# Designing a minibinder for a Flavobacterium SMI1/KNR4 family protein

Target sequence: MDFTEFFEKVTEIKSKQPIWFGLESDAIATDEEINHAEMSLSVLFPNEYKQFVKTFGGGYFAFTTVYSVDQNSEWDIILKNKNCELIKSHNFLAFSDNHSGDYYGFKTSFGLCDSKIYFYDHETQQIKKTDFKNIFEFILKIGLQAN

Starting binder: SKRLEYYKKSLEEYEKSGKLNAKSIFIRLPLYGLLISVVIEELKKEPSEELEKEIEKLKKEVKALKKEIEEKFKNPIKREFFVEFAERVLEMVN

This is the structural model for those sequences.
Amino acid sequence: MDFTEFFEKVTEIKSKQPIWFGLESDAIATDEEINHAEMSLSVLFPNEYKQFVKTFGGGYFAFTTVYSVDQNSEWDIILKNKNCELIKSHNFLAFSDNHSGDYYGFKTSFGLCDSKIYFYDHETQQIKKTDFKNIFEFILKIGLQAN
Amino acid sequence: SKRLEYYKKSLEEYEKSGKLNAKSIFIRLPLYGLLISVVIEELKKEPSEELEKEIEKLKKEVKALKKEIEEKFKNPIKREFFVEFAERVLEMVN
């Protein structure tokens, strides 16, 4: 799924279910904020994540959270990844969680992020590949409960 | 299972941080969903009257939280969202 298709689906859902967006999102990201976060974490974000935060900001997003590059937010991706430390231990950049120790994220290799979505299970301490090809599929399924 | 106990502890921690705090509610609602899902999966493995009672207890807790939100949460836009979220958690189990 590309950004144009994702944007159209979100727009349709938001028009039909505006109540689902009742919590304020984080600030829309600038290129400078994205670059700062990439430097702080020593990663290059997937293009899809950058497109999302530049358009929607992140933080609360319907029924899920998507970490943002808004340094004033409790959902700041820099803060969340420094607190969970999975980049170092598992080559895993977290962008969301279930608030109980499990994370969704990108697998990293020499700082480069895979667009495919992985799941960290705190009980097994293992990373497993999901069926989500990119973050847009995750957000639609998990955040917006779309089929 | 350890997952069930872990989710229950997380739920208690977020309740202590603020019963009607927006972040607390946003986190606790899907935790109830996770708890119910775990109990349902355990029931698929073997029948248990105790686990059926646990599901009913968890449903009652979600209904009580929904009622408390309806009565006491001040921001009307966020209140309406949280009521919808609670209803969706309850629908998940029926």
């Amino acid at each position: 799924m590309d950004f144009t298709e994702f944007f159209e689906k979100v727009t349709e859902i938001k028009s039909k279910q505006p109540i689902w967006f009742g919590l304020e999102s984080d600030a829309i990201a600038t290129d400078e904020e994205i670059n700062h976060a990439e430097m702080s974490l020593s990663v290059l974000f997937p293009n899809e994540y950058k497109q999302f935060v530049k358009t929607f900001g992140g933080g609360y997003f319907a029924f899920t959270t998507v970490y943002s590059v808004d340094q004033n937010s409790e959902w700041d991706i820099i803060l969340k990844n420094k607190n969970c430390e999975l980049i170092k231990s598992h080559n895993f950049l977290a962008f969301s969680d279930n608030h109980s120790g499990d994370y969704y994220g990108f697998k990293t290799s020499f700082g480069l992020c895979d667009s495919k979505i992985y799941f960290y299970d705190h009980e097994t301490q293992q990373i497993k590949k999901t069926d989500f090809k990119n973050i847009f599929e995750f957000i639609l399924k998990i955040g917006l409960q779309a089929n | 299972s350890k997952r069930l106990e872990y989710y229950k502890k997380s739920l208690e921690e977020y309740e202590k941080s603020g019963k009607l705090n927006a972040k607390s509610i946003f986190i606790r609602l899907p935790l109830y969903g996770l708890l119910i899902s775990v109990v349902i999966e355990e029931l698929k493995k073997e029948p248990s009257e105790e686990l059926e009672k646990e599901i009913e207890k968890l449903k009652k807790e979600v209904k009580a939280l929904k009622k408390e939100i309806e009565e006491k949460f001040k921001n009307p836009i966020k209140r309406e969202f949280f009521v919808e979220f609670a209803e969706r958690v309850l629908e998940m189990v029926n």

All structures and binding effects described here come from computation rather than measurement.

## F81L

In which direction does F81L push predicted binding?

Sharply downward. F81, in the binder's fourth helix, lies against target residues I19, W20, L23, A62 and F63. Leucine keeps most of these neighbors but loses A62. This hydrophobic patch seems to need the broad aromatic ring, so the starting design remains the parent sequence, the baseline for the next step.

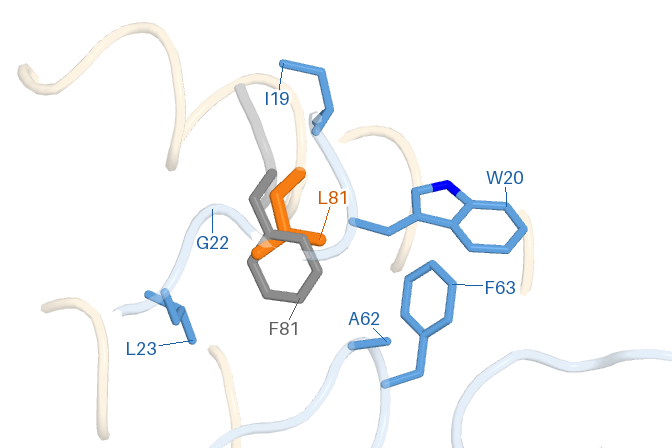
F81L beside target I19, W20, L23, A62 and F63, with the old side chain gray, the new one orange and target residues blue. Each close-up shows one of several predicted models, with close polar atoms joined by dashes; a bond that most other predictions lack is treated as absent in the text.

## Y14R

Does Y14R tend to improve or spoil predicted binding?

It seems to do neither. In the first helix, tyrosine rests against target H99, whereas arginine hydrogen-bonds to that residue's backbone. One interaction may simply compensate for the other. The parent sequence keeps Y14.

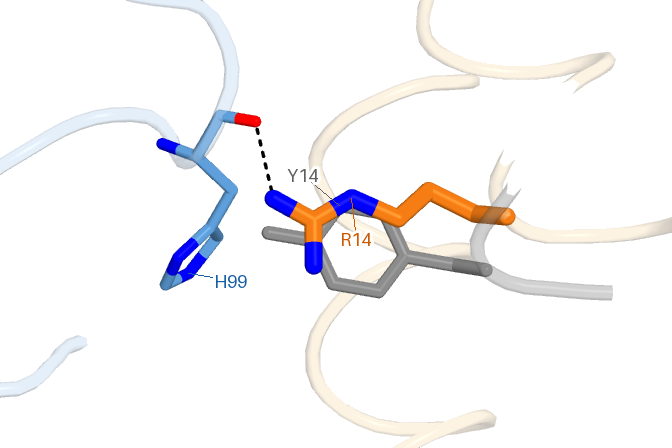
Y14R beside target H99.

## F81M

Is F81M predicted to give a stronger binder, a weaker binder or no change?

A much weaker binder. Methionine reaches target A62, which leucine misses, but gives up L23. Both replacements are hydrophobic, yet neither covers the whole patch, suggesting that phenylalanine's shape matters as well as its oiliness. F81 stays.

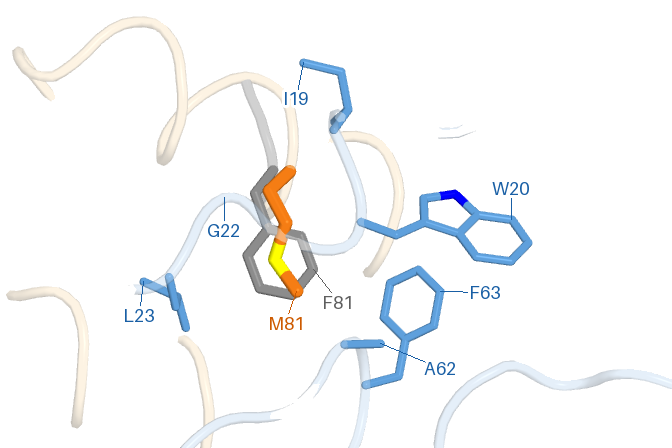
F81M beside target I19, W20, L23, A62 and F63.

## L31I

True or false: L31I weakens predicted binding.

False, it strengthens it. This second-helix leucine only grazes target N98 and S100, while isoleucine settles against H99. Binder S10 also nestles against target S100, and binder R3 loses its salt bridge to target D102 but gains contact with E123. Branching nearer the backbone may improve the fit around the target's H99 loop. This design becomes the parent sequence.

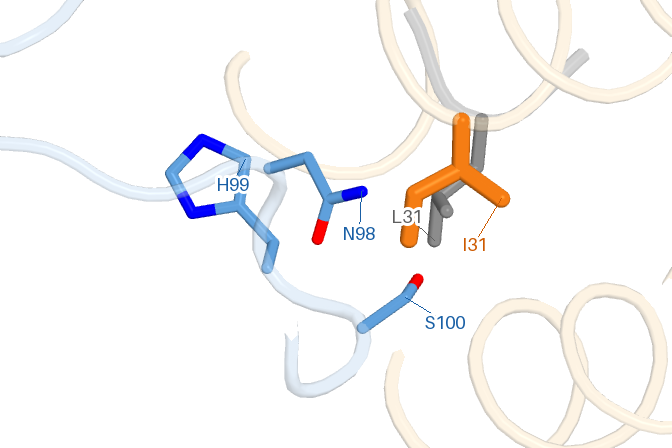
L31I beside target N98, H99 and S100.

## S10V

Is S10V likely to make the binder stickier in the model?

No, likely less sticky. Serine in the first helix sits close against target S100, but valine merely brushes H99 and S100, and binder I31 loses its contact with H99. A small polar side chain probably suits this polar loop better than a branched hydrophobic one. S10 stays.

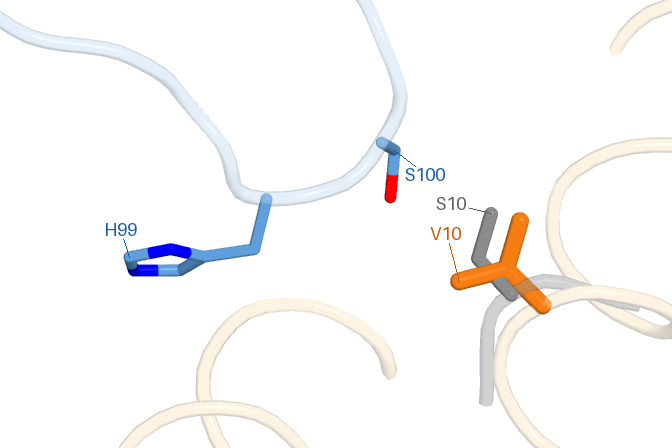
S10V beside target H99 and S100.

## I27N

Which way does I27N move predicted binding?

Nowhere; it stays about level. Asparagine preserves this second-helix position's contact with target H99 and adds a hydrogen bond to it. That bond may only repay the cost of taking a polar group out of water. The parent sequence keeps I27.

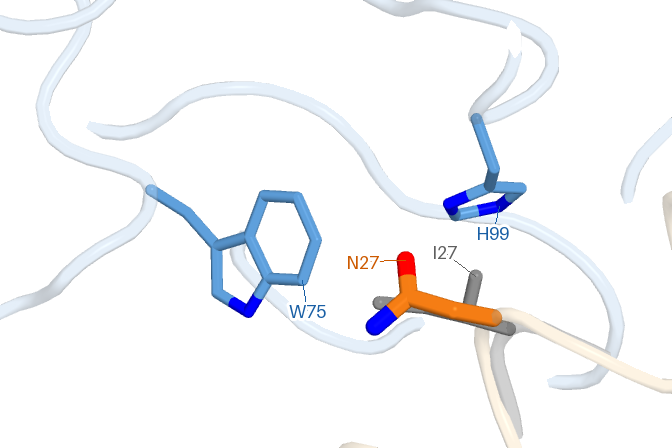
I27N beside target W75 and H99.

## Y7L, I77M and F85L

Do Y7L, I77M and F85L together tend to improve or spoil predicted binding?

They tend to spoil it. Y7, in the first helix, touches target S100 and H122 and hydrogen-bonds to D102. Leucine has no hydroxyl and retains only a glancing contact with S100. In the fourth helix, M77 and L85 still meet target G22 and F63, respectively. Losing the tyrosine is a plausible cause, though this step cannot isolate it. None of the three is kept.

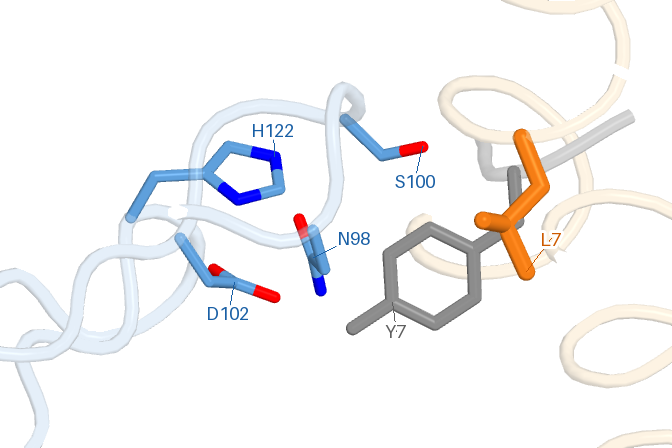
Y7L beside target N98, S100, D102 and H122.

## R3K, Y7K and R88K

Where does the combination R3K, Y7K and R88K belong in the predictions: stronger, weaker or unchanged?

Weaker. R3, in the first helix, forms salt bridges with target D121 and E123. Lysine loses them despite its positive charge, although it still touches E123 and bonds to it through the binder's backbone. K7 gives up tyrosine's hydrogen bond and hardly reaches target S100 and D102. In the fourth helix, K88 preserves arginine's contacts with target W20, F63 and Q145. The cost therefore probably arises in the first helix, and the parent sequence stands.

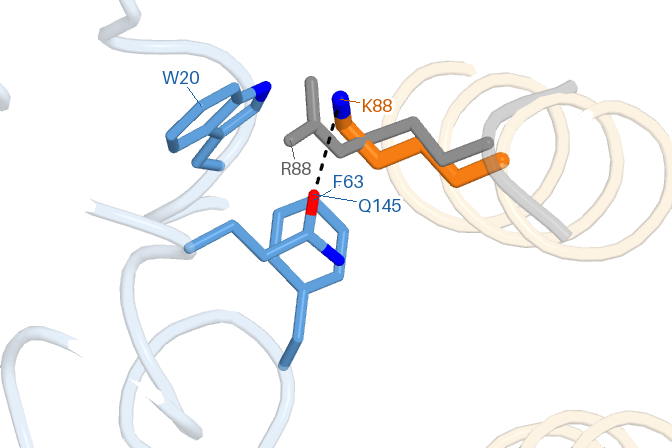
R88K beside target W20, F63 and Q145.

## R3A, I27V and E84Q

True or false: R3A, I27V and E84Q make a weaker predicted binder.

True. Alanine cannot form R3's salt bridges, and binder Y7 also loses its hydrogen bond to target D102. V27 still touches target H99. In the fourth helix, where E84 only skims target W20 and F63, glutamine meets I19 and hydrogen-bonds to W20. The losses at the acidic patch may outweigh those gains. The set is dropped.

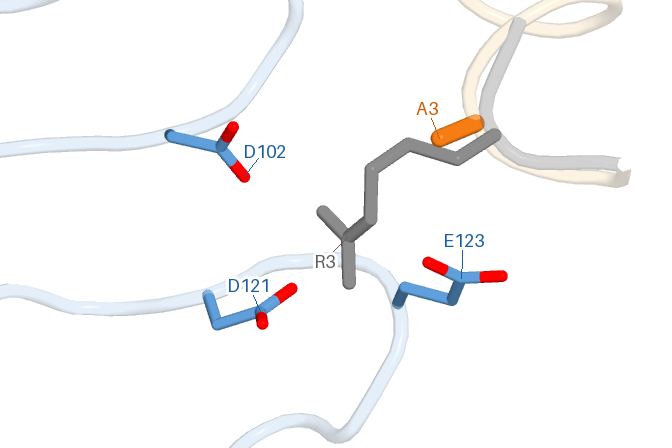
R3A beside target D102, D121 and E123.

## R3E, Y6F and K23T

Are R3E, Y6F and K23T expected to make the binder stickier?

No, far less sticky. Glutamate at position 3 loses the salt bridges and puts negative charge near the target's acidic residues. In the second helix, T23 trades lysine's salt bridge with target E74 for hydrogen bonds to Y60 and E74. F6, in the first helix, keeps tyrosine's contact with target H122 and adds S100. Poorer charge matching is a reasonable explanation, though each substitution's share is unknown. The parent sequence is unchanged.

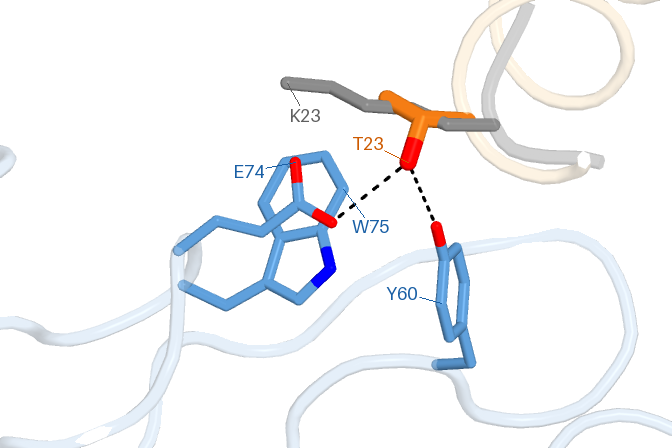
K23T beside target Y60, E74 and W75.

## Y6I, F26L and E80D

In which direction do Y6I, F26L and E80D push computed binding?

Steeply downward. F26, in the second helix, spans target L23, Y60, F63, T64 and T65, while leucine reaches only L23 and Y60. Position 6 shifts from target H122 to E123, and the shorter D80, in the fourth helix, nearly loses target I19. The shrunken footprint at position 26 is a leading suspect, but it is not tested alone. All three are discarded.

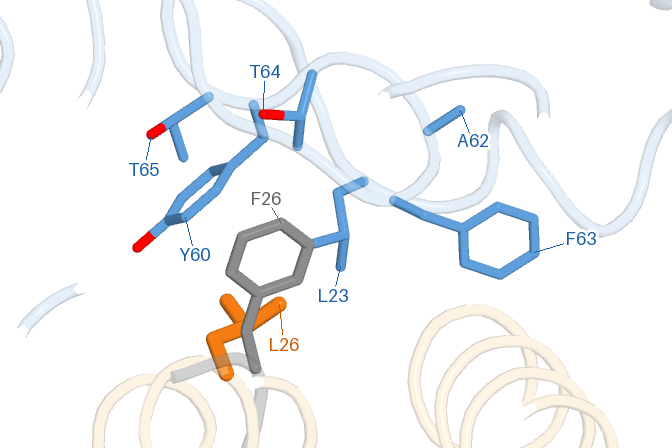
F26L beside target L23, Y60, A62, F63, T64 and T65.

## K23Y, I77H and F81W

Would you expect K23Y, I77H and F81W to improve or spoil modelled binding?

They spoil it badly. The variant has no reliable predicted placement, so its contacts cannot explain the result. Tyrosine removes the charge that pairs with target E74, histidine brings polarity beside target G22, and tryptophan might crowd the patch that F81 fills. These remain possibilities, and the parent sequence stands.

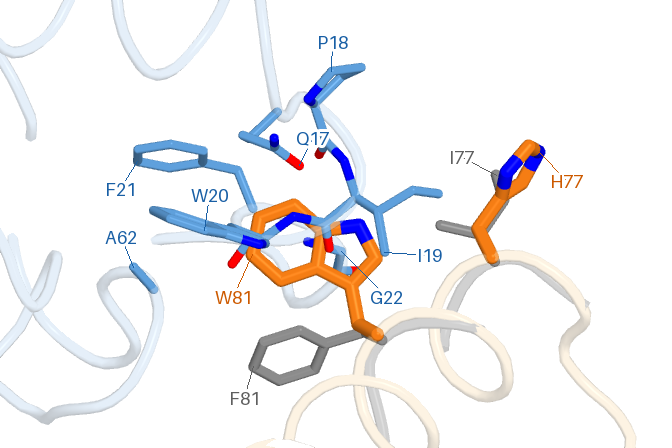
F81W and I77H, with the variant laid onto the earlier design's pose, beside target P18, I19, W20, F21 and G22.

## E80S

Does E80S sort as a stronger predicted binder, a weaker one or no change?

Essentially no change. Serine touches target I19 just as glutamate does, suggesting that neither length nor charge matters much here. The parent sequence keeps E80.

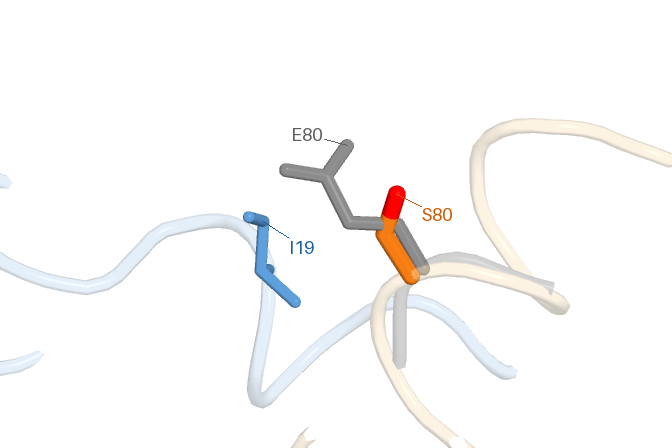
E80S beside target I19.

## F26Y, F81I and F85Y

True or false: F26Y, F81I and F85Y weaken predicted binding.

True, and by a wide margin. All three original phenylalanines touch target F63. The substitutions add hydroxyls to two rings and remove the other, plausibly disrupting this hydrophobic cluster. The model leaves the binder's position uncertain, so no new contacts support that reading. None is carried forward.

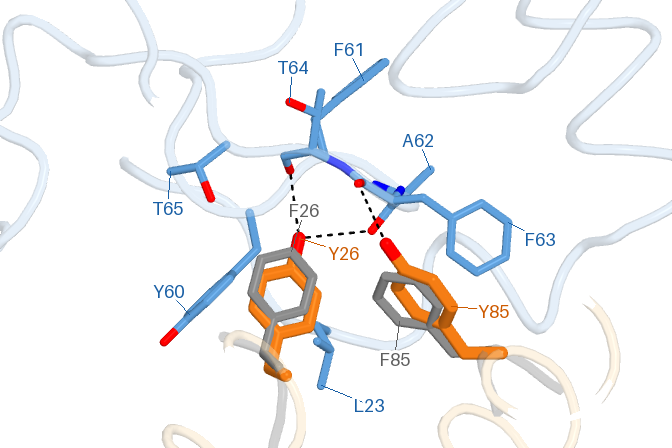
F26Y and F85Y beside target L23, Y60, A62, F63, T64 and T65.

## E80F, F81V and R88S

Are E80F, F81V and R88S likely to make the modelled binder stickier?

No, likely much less sticky. Valine is far smaller than F81, and serine lacks R88's reach toward target W20, F63 and Q145. A new ring at position 80, beside target I19, does not rescue the combination. The outcome fits the earlier sensitivity at position 81, but without a dependable modelled complex the cause stays open. The parent sequence remains.

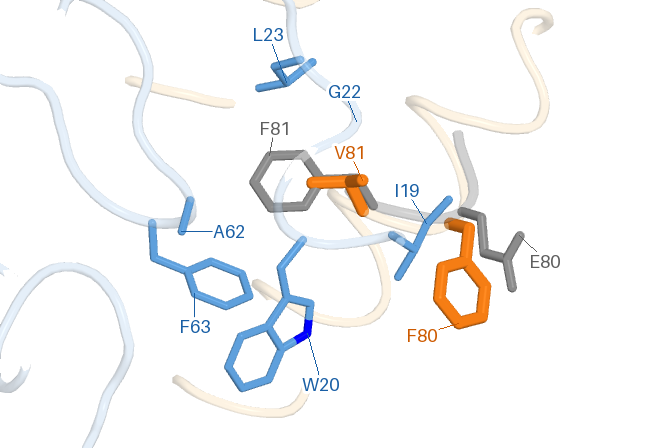
F81V and E80F beside target I19, W20, L23, A62 and F63.

## L34S, F82L and R88M

Which way do L34S, F82L and R88M move predicted binding?

Upward. Position 34, in the second helix, loses its contact with target N98, and position 82, in the fourth, loses target L23. M88 still lies against target F63 and Q145, but without arginine's W20 contact or hydrogen bond to Q145. Elsewhere, binder F81 gains target G22 and the backbone of binder K2 bonds to target E123, while binder Y7 loses its bond to D102 and binder I31 leaves H99.

With so many losses, the contacts do not readily explain the improvement. Uncharged methionine may suit the surface by target F63, but no substitution can be credited alone. All three enter the parent sequence.

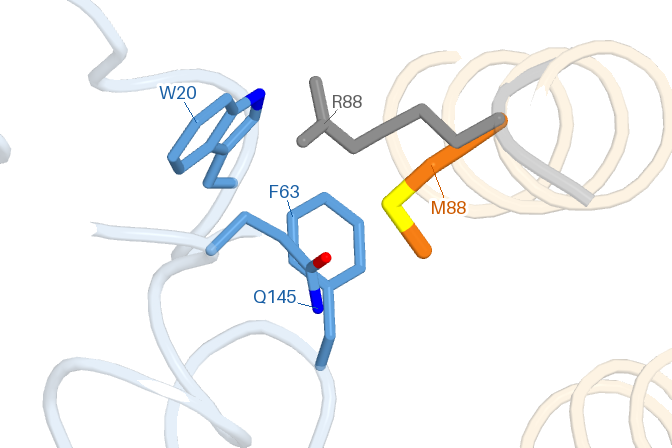
R88M beside target W20, F63 and Q145.

## E80A

Does E80A tend to improve or spoil computed binding?

It seems to do neither. Alanine makes only faint contact with target I19, while binder E84 gains a hydrogen bond to target W20. As with serine, shortening this side chain appears to cost little. E80 stays.

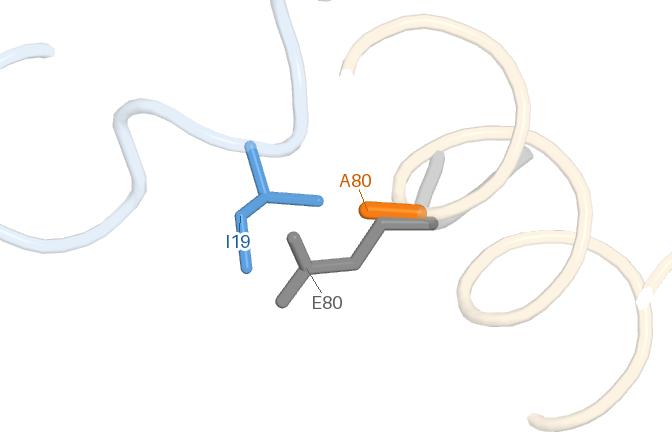
E80A beside target I19.

## The resulting design

The best design overall carries L31I, L34S, F82L and R88M. It is predicted to bind better than the start, with a confidently modelled interface.

Final binder: SKRLEYYKKSLEEYEKSGKLNAKSIFIRLPIYGSLISVVIEELKKEPSEELEKEIEKLKKEVKALKKEIEEKFKNPIKREFLVEFAEMVLEMVN

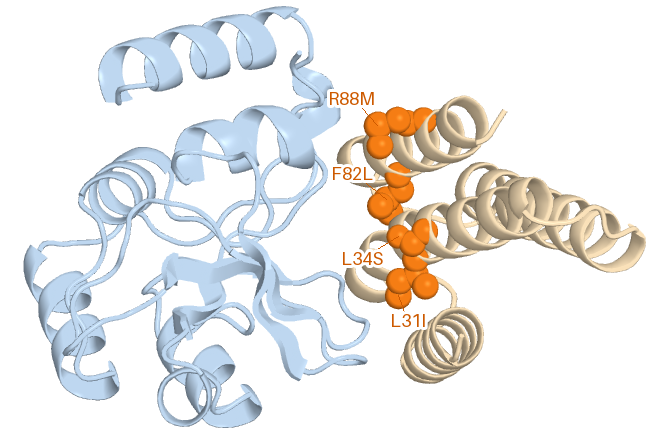
The whole final complex, with the target pale blue, the binder pale orange and side chains that differ from the start shown as orange spheres.

## What this target wants from a binder

The predictions favor phenylalanines against the hydrophobic surface around target W20, L23 and F63. The clearest case is binder F81, where leucine or methionine alone is very costly. Binder F26 and F85 also look worth keeping, although they are only changed in combinations.

Around target H99 and S100, the predictions favor a small polar serine over valine at binder position 10, and isoleucine over leucine at 31, though I31's direct contact does not persist. Combined substitutions suggest keeping binder R3 facing target D102, D121 and E123, binder Y7 by target S100, and binder K23 paired with target E74.

Binder positions 14, 27 and 80 tolerate the single substitutions tried, and M88 is favored together with S34 and L82. The changes to avoid are losing the central aromatic rings and removing or reversing the positive charges that face the target's acidic residues.